Antibody Fv variants against the cyanophage Pam3 baseplate plug protein gp18

The target is a cyanophage baseplate Pam3 plug gp18 domain-containing protein, or possibly one domain of it.

Target sequence: MSRYSVAVQALPAQTFTARLGKNTVTVELQWMARFEVFRVNILTALDSPLTMGRFLLPNIDLLAGLYPPPSISYGSLVLEGDPATPDNLGIDNVLVWSDE

Its site comprises strand residues Trp31, Met32, Glu36, Val37, Gly53, Arg54 and Phe55, and loop residues Ala33, Arg34, Phe35, Leu57, Ile60, Thr85, Pro86 and Asp87. All structures and binding outcomes here are computed, and none has been measured.

Starting Fv: VH: EVQLVESGGGLVQPGRSLRLSCTASGFTSSKHVMDWVRQAPGKGLEWVAEIERTPRSGHTEYAESVKGRFTISRDDSKSIVYLQMNSLRTEDTALYYCTRLSYVVADTAIYDWFDVWGKGTTVTVSS VL: DIQMTQSPSSVSASVGDRVTITCRASQSISDLLNWYQQKPGKAPKLLIYKASTLHSGVPSRFSGSGSGTDFTLTISSLQPEDFASYFCQQSNSLPPTFGGGTKVEME

A model of the two together, with the target as the first chain:
């Protein structure tokens, strides 16, 4: 069982790569001030969409509902702690990957 | 009691300017997205402008028909939202409503609607 | 922009009648549709959001259905206070757009 935090910065927008177990992805976060939520896009290492237009909510698995090939497991990616804002992201909360 | 009260409407000539005000009471207006929606006589509703909440945003959006002529702004210390209307045209004649946006965020979707409306203020643009 | 086509433009009905109003979007909006009631001389009032979810305090005789491009508002047994205009509004994308309205009037 592996579990670790994915580093994020308290910014209204960011794009970064993250390792989710054996898989490397690109994560895009964009603050939507209109709805007080980050929109999340996750792309594969080849820049193909993995999941798009999700919302970064506490205790919701961003990778839920994916149907990868049997040889690929992306695990779970969950925000733990307080609801995220551009001022508190990665400070009052943590983005956590696990292979459970 | 949650309330929105519009003011500043009137009769003006084409090409002139008018500033509408929307006074909010019964809630903290700085925490809400606020909109203007208009209704021409005997016609349907047309969204006009939107201003996002303070403090993280001064972002505004406009209907294409008013872009470059109208400006939405807010003064949160007075709980007022403004609509500055420049270069007015006869097709801007309408009852102007101030509205509050409400929303709920779900896992993969956001649902929003206009939950509070004022009584409106009438703008007539005529020679 | 997403165009909302509403029909009929008016309907004459009596108290107790079942009234059905339709709204069609020019492209798919999934279930991102709201219904408003507007009585003469008054501001619009929300009835339904998410195509079928009744807003708090709305009588159960109102119901909404549909997804994608075709939507329906139904009043199962018309009451005197239901004579009004009804508007659909898509919340899928900016600009939010409204149907042309349906006036429900006494026969």
């Amino acid at each position: 069982m592996s579990r670790y935090s994915v580093a994020v910065q308290a910014l209204p927008a960011q794009t970064f790569t993250a390792r989710l177990g054996k898989n490397t992805v690109t994560v895009e976060l964009q603050w939507m001030a209109r709805f007080e939520v980050f929109r999340v896009n996750i792309l594969t290492a080849l820049d193909s969409p993995l999941t798009m237009g999700r919302f970064l909510l506490p205790n919701i698995d961003l990778l839920a509902g994916l149907y990868p090939p049997p040889s690929i497991s992306y695990g779970s990616l969950v925000l733990e702690g307080d609801p995220a804002t551009p001022d508190n992201l990665g400070i009052d909360n943590v983005l956590v990957w696990s292979d459970e | 009691e949650v309330q929105l009260v519009e003011s500043g409407g009137g009769l003006v000539q084409p090409g002139r300017s008018l500033r509408l005000s929307c006074t909010a009471s019964g809630f903290t207006s700085s925490k809400h997205v606020m909109d203007w929606v208009r209704q021409a006589p005997g016609k349907g509703l047309e969204w006009v402008a939107e201003i996002e909440r303070t403090p993280r945003s001064g972002h505004t959006e406009y209907a294409e028909s008013v872009k470059g002529r109208f400006t939405i702004s807010r003064d949160d210390s007075k709980s007022i939202v403004y609509l500055q209307m420049n270069s007015l045209r006869t097709e801007d004649t309408a009852l102007y409503y101030c509205t509050r946006l409400s929303y709920v965020v779900a896992d993969t979707a956001i649902y929003d609607w206009f939950d509070v409306w004022g009584k409106g203020t009438t703008v007539t643009v005529s020679s | 922009d997403i165009q909302m086509t509403q029909s009929p433009s008016s309907v004459s009905a009596s108290v107790g009648d079942r009234v059905t109003i339709t709204c069609r979007a020019s492209q798919s909006i999934s279930d991102l549709l709201n219904w408003y009631q507007q009585k003469p001389g008054k501001a619009p009032k929300l009835l339904i959001y998410k195509a079928s979810t009744l807003h708090s305090g709305v009588p159960s005789r109102f119901s909404g259905s549909g997804s994608g491009t075709d939507f329906t508002l139904t009043i199962s047994s018309l009451q005197p206070e239901d004579f009004a205009s009804y508007f659909c509004q898509q919340s899928n994308s900016l600009p939010p757009t409204f149907g042309g309205g349906t006036k429900v009037e006494m026969e």

Numbering is sequential along each chain, and binder residues are marked VH or VL. The starting design, which meets the target mainly through CDR-H2 and CDR-H3, is the first baseline. A mutant replaces the baseline only by scoring above it.

The first mutant is VH Tyr103Asn, in CDR-H3, where the tyrosine lies against target Phe35 and hydrogen-bonds to Glu36. It scores far below the baseline. No reliable complex emerges, probably because asparagine lacks both the ring and the reach for these contacts.

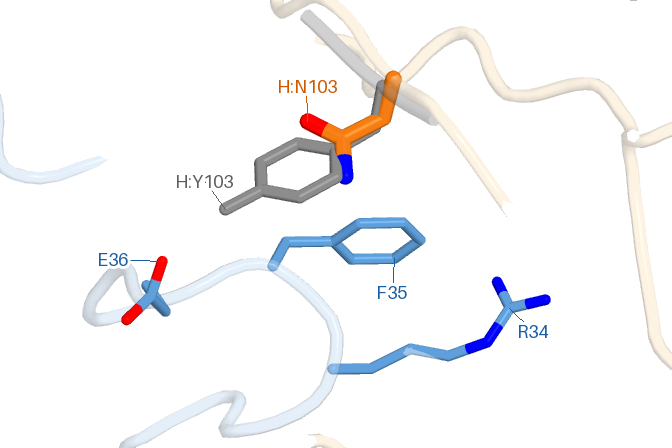
VH Tyr103Asn overlaid on the baseline pose, with the old side chain gray, the new one orange, and target Arg34, Phe35 and Glu36 blue. Throughout, dashed lines are the polar contacts of just the one model drawn; the text follows the consensus of the predictions, so the two can differ.

VH Ala106Met and VH Thr108Lys come together in CDR-H3. The alanine grazes target Phe55 and Leu57, and the threonine rests on target Arg54. The result is a large predicted loss, with an uncertain binding mode. Lysine may be repelled by that arginine, or methionine may crowd the interface; the pair does not separate these effects.

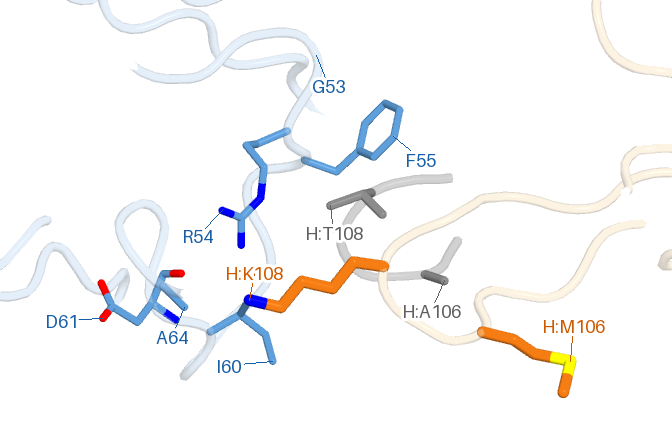
VH Ala106Met and Thr108Lys on the baseline pose, near target Arg54, Phe55 and Ile60.

VH Glu52Asp shortens a CDR-H2 side chain that leans on target Arg34. Predicted binding is sharply reduced, and the Fv cannot be placed with confidence. Since the charge is kept, the likely cause is lost reach and packing surface.

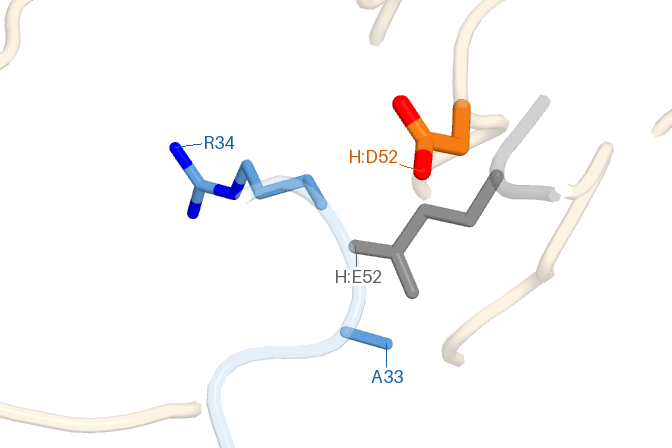
VH Glu52Asp beside target Ala33 and Arg34.

The next mutant combines VH Val105Phe and VH Asp107Glu in CDR-H3. The valine sits among target Val37, Phe55 and Leu57. The aspartate forms a salt bridge with target Arg54, touches Ile60 and shares a backbone hydrogen bond with Phe55. This mutant scores below the baseline and has no dependable pose. Both replacements are larger, so either could disturb a close fit.

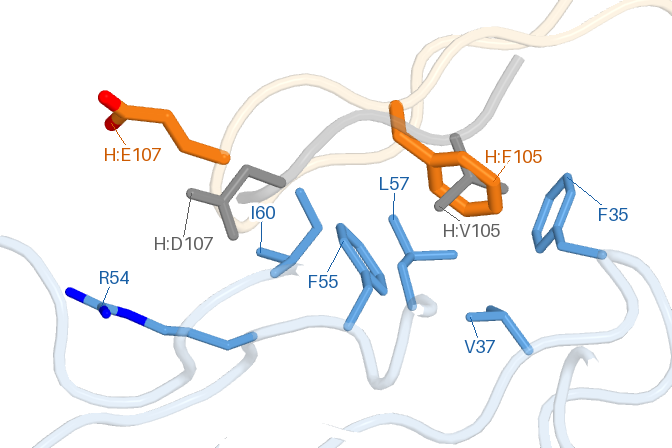
VH Val105Phe and Asp107Glu with target Val37, Arg54, Phe55, Leu57 and Ile60.

VH Tyr103Lys replaces the ring that contacts target Phe35 and Glu36, while VL Leu94Trp changes a CDR-L3 residue that only brushes target Arg34. The pair is predicted to impair binding severely, and its contacts are unresolved. Losing the tyrosine could be enough, as VH Tyr103Asn suggests, although the tryptophan may contribute.

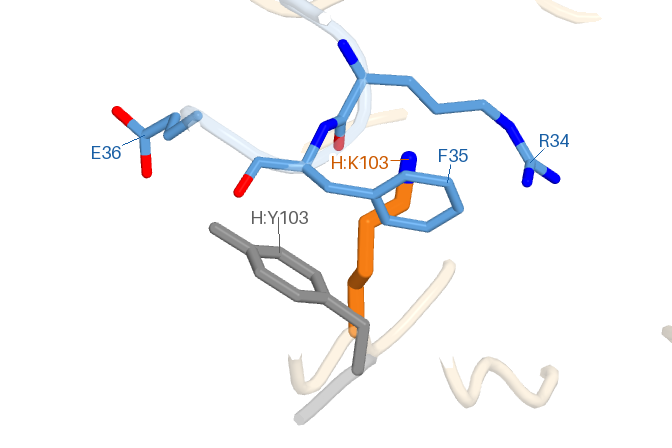
VH Tyr103Lys on the baseline pose, with target Arg34, Phe35 and Glu36.

VH Val33Gln, in CDR-H1, is paired with VH Arg53Tyr, in CDR-H2. The valine has marginal contact with target Arg34. The arginine hydrogen-bonds to the backbone of target Ala33 and Arg34, and lies along Glu36 in a salt bridge. A large predicted loss follows, without a settled pose. Tyrosine cannot reproduce that charged network, which is a plausible cause, but neither substitution is tested alone.

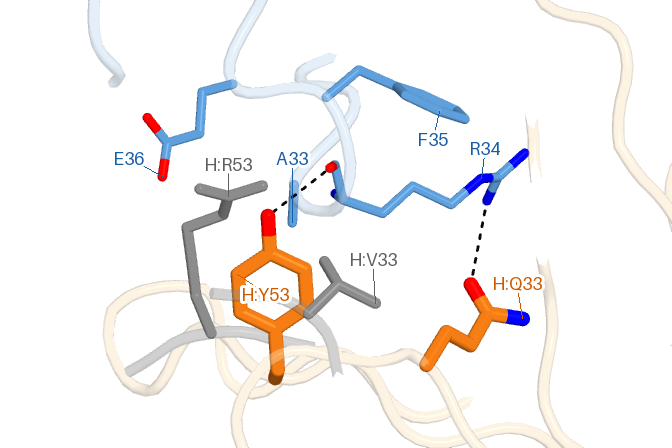
VH Val33Gln and Arg53Tyr near target Ala33, Arg34 and Glu36.

VH Glu50Gln and VH Arg53Ser neutralize two CDR-H2 residues, the glutamate that packs and pairs with target Arg34 and the arginine that pairs with target Glu36. The mutant scores far below the baseline. Its placement is unreliable, and the loss of either salt bridge could be responsible.

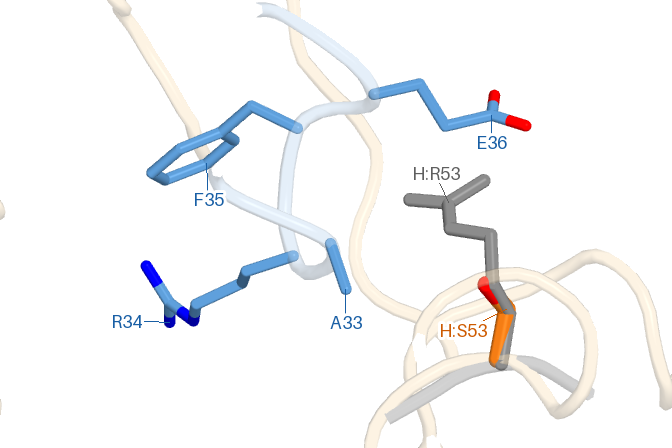
VH Arg53Ser on the baseline pose, near target Ala33, Arg34 and Glu36.

VH Ala109Leu enlarges a CDR-H3 residue that just reaches target Phe55. Predicted binding is greatly reduced, and no convincing complex forms. There may be no room for leucine, since a light contact need not mean an empty pocket.

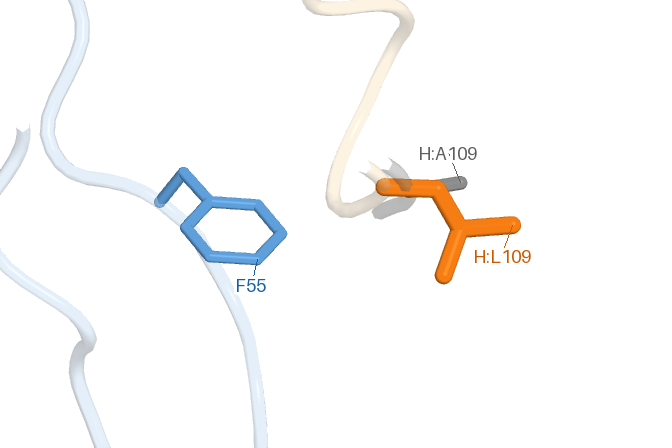
VH Ala109Leu on the baseline pose, beside target Phe55.

VH Arg53Tyr appears again, now with VL Leu94Arg. The old arginine engages target Ala33, Arg34 and Glu36, and the leucine skims target Arg34. The outcome is a predicted loss, smaller than with the earlier tyrosine pair. The geometry is too uncertain to explain the difference, but removal of VH Arg53 is the shared suspect.

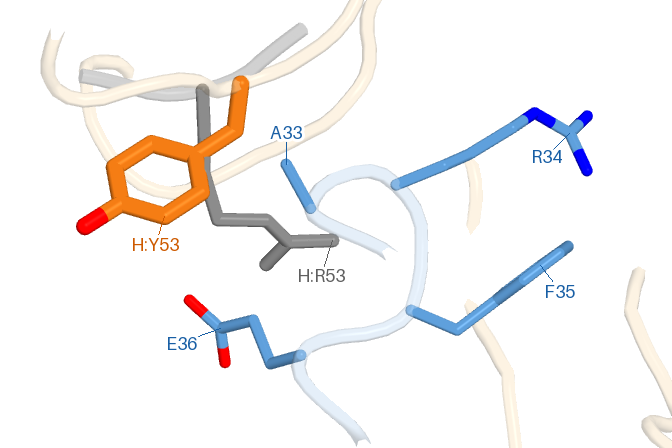
VH Arg53Tyr with target Ala33, Arg34, Phe35 and Glu36.

VH Asp107Pro changes the residue that pairs with target Arg54, touches Ile60 and bonds to the Phe55 backbone. It scores far above the baseline and is carried forward. Proline gives up the salt bridge, keeps the backbone hydrogen bond and packs against both target Leu57 and Ile60. Its nonpolar ring probably suits this hydrophobic patch, and may also stiffen the loop.

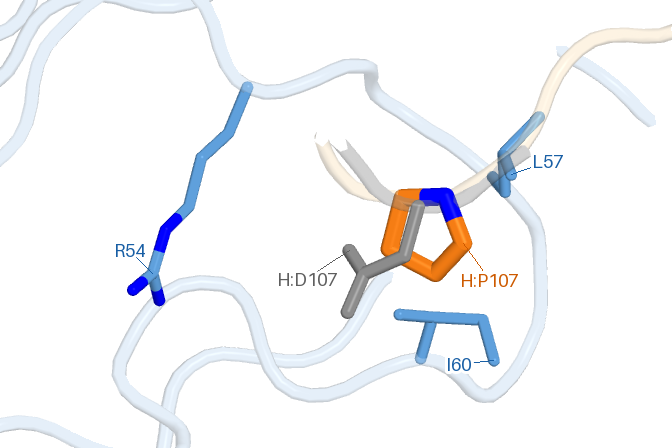
VH Asp107Pro with target Arg54, Leu57 and Ile60.

VH Glu52Leu comes with the reversion VH Pro107Asp. The glutamate rests on target Arg34, and the proline on target Leu57 and Ile60. Predicted binding is essentially unchanged, so neither substitution is kept. The aspartate regains its salt bridge and loses target Leu57, the leucine covers target Ala33 and Arg34, and VH Arg53 loses its bond to target Ala33. Because the reversion alone should be costly, leucine appears to compensate, suggesting that packing matters more than charge at VH position 52.

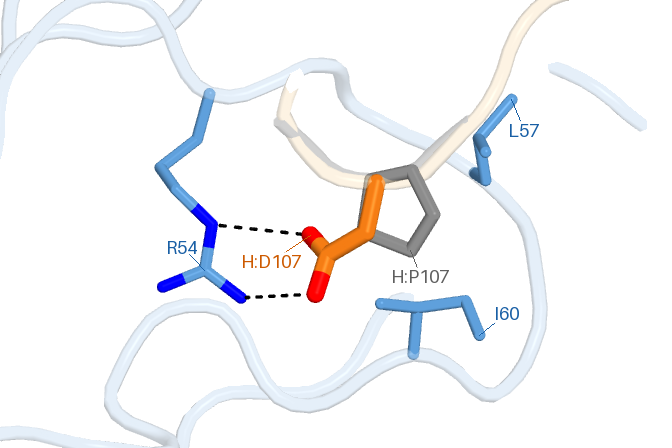
VH Pro107Asp with target Arg54, Leu57 and Ile60.

VH Ala106Thr alters the CDR-H3 alanine at the edge of target Phe55 and Leu57. Predicted binding is improved, and threonine joins the baseline. It touches the same residues just as lightly, so the contacts do not explain the gain.

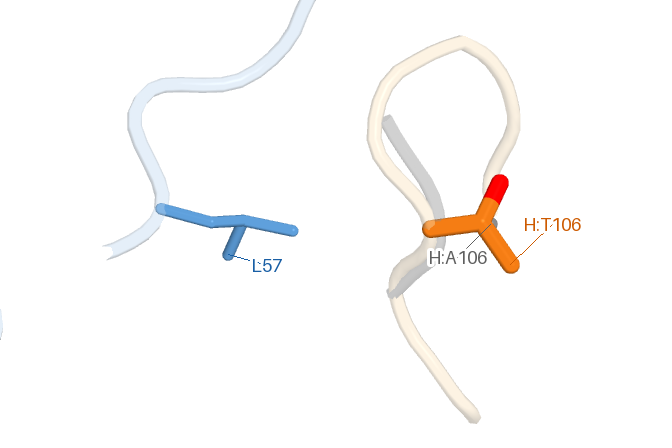
VH Ala106Thr beside target Leu57.

VH Ile110Trp replaces a CDR-H3 side chain nestled against target Phe35 and Phe55. The predicted loss is large, and no trustworthy pose remains. The indole is probably too bulky for the space by these two rings.

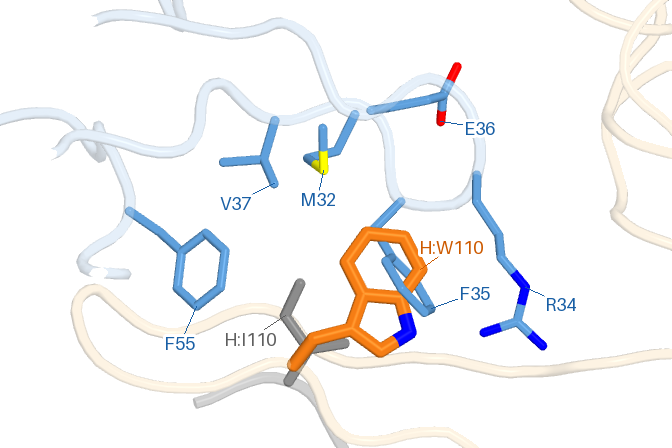
VH Ile110Trp on the baseline pose, with target Met32, Phe35, Val37 and Phe55.

VH Pro55Lys and VH Arg56Tyr change neighbors in CDR-H2. The proline has no consistent target contact, while the arginine lies on target Trp31 and pairs with Asp87. Together they are predicted to improve binding, and both enter the baseline. Lysine takes over the salt bridge to target Asp87, and tyrosine hydrogen-bonds to that aspartate while packing against target Trp31 and Pro86. Dividing charge pairing and packing between two residues may be the advantage, though neither can be credited alone.

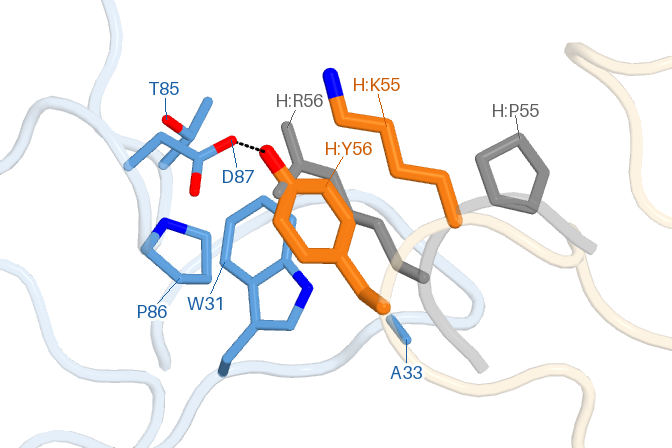
VH Pro55Lys and Arg56Tyr with target Trp31, Pro86 and Asp87.

VH Glu52Thr puts a short, branched residue in place of the glutamate lying on target Arg34. It scores below the baseline and is dropped. Threonine still touches that arginine, but VH Val33 and VH Leu101 lose their packing against it, and VH Arg53 loses its bond to target Ala33. VH Tyr56 gains a contact with target Thr85. Threonine, like aspartate, probably offers too little nonpolar reach to support the surrounding fit.

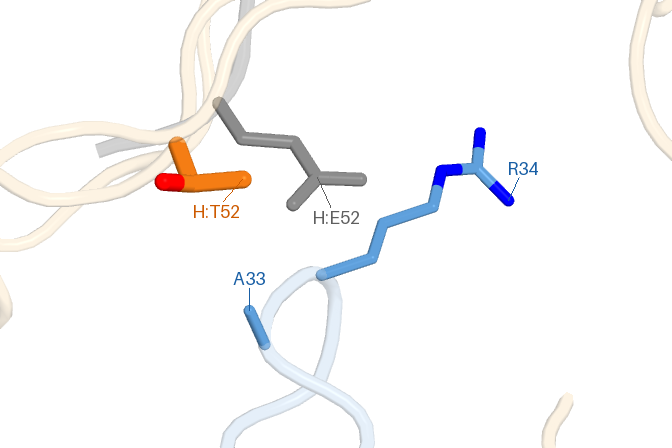
VH Glu52Thr beside target Ala33 and Arg34.

The best design overall carries VH Pro55Lys, Arg56Tyr, Ala106Thr and Asp107Pro, with VL unchanged. It scores far above the start, and its interface is confidently predicted.

Final Fv: VH: EVQLVESGGGLVQPGRSLRLSCTASGFTSSKHVMDWVRQAPGKGLEWVAEIERTKYSGHTEYAESVKGRFTISRDDSKSIVYLQMNSLRTEDTALYYCTRLSYVVTPTAIYDWFDVWGKGTTVTVSS VL: DIQMTQSPSSVSASVGDRVTITCRASQSISDLLNWYQQKPGKAPKLLIYKASTLHSGVPSRFSGSGSGTDFTLTISSLQPEDFASYFCQQSNSLPPTFGGGTKVEME

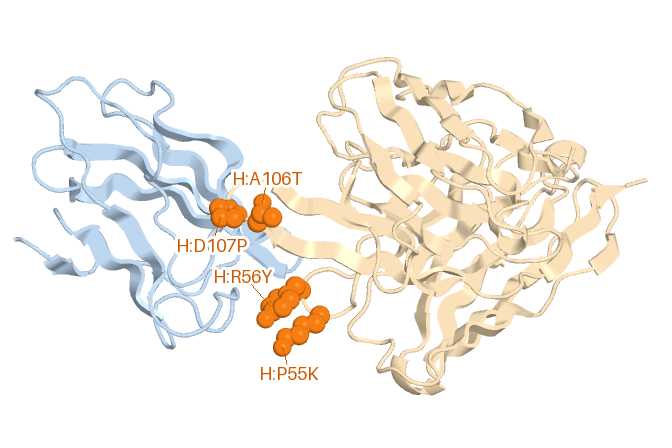
The final complex, with the target pale blue, the binder pale orange and side chains that differ from the start as orange spheres.

The predictions favor a binder that surrounds target Arg34, with salt bridges from VH Glu50 and Asp112 and packing from VH Val33, Glu52 and Leu101. Leucine also looks promising at VH position 52, but is untested alongside VH Pro107. Nearby, they favor VH Arg53 for target Glu36 and the adjacent backbone, and VH Tyr103 for target Phe35 and Glu36.

The target's hydrophobic surface, formed by Met32, Phe35, Val37, Phe55, Leu57 and Ile60, is best matched by the moderately sized nonpolar VH Val105, Pro107 and Ile110, with threonine preferred to alanine at VH position 106. A salt bridge to target Arg54 appears dispensable. At target Trp31, Pro86 and Asp87, the favored arrangement is a positive charge beside a hydrogen-bonding aromatic ring, as in VH Lys55 and Tyr56. The predictions argue against short polar residues at VH position 52, replacing VH Tyr103, and added bulk at VH positions 109 and 110. On the evidence of paired substitutions only, they also discourage removing VH Arg53.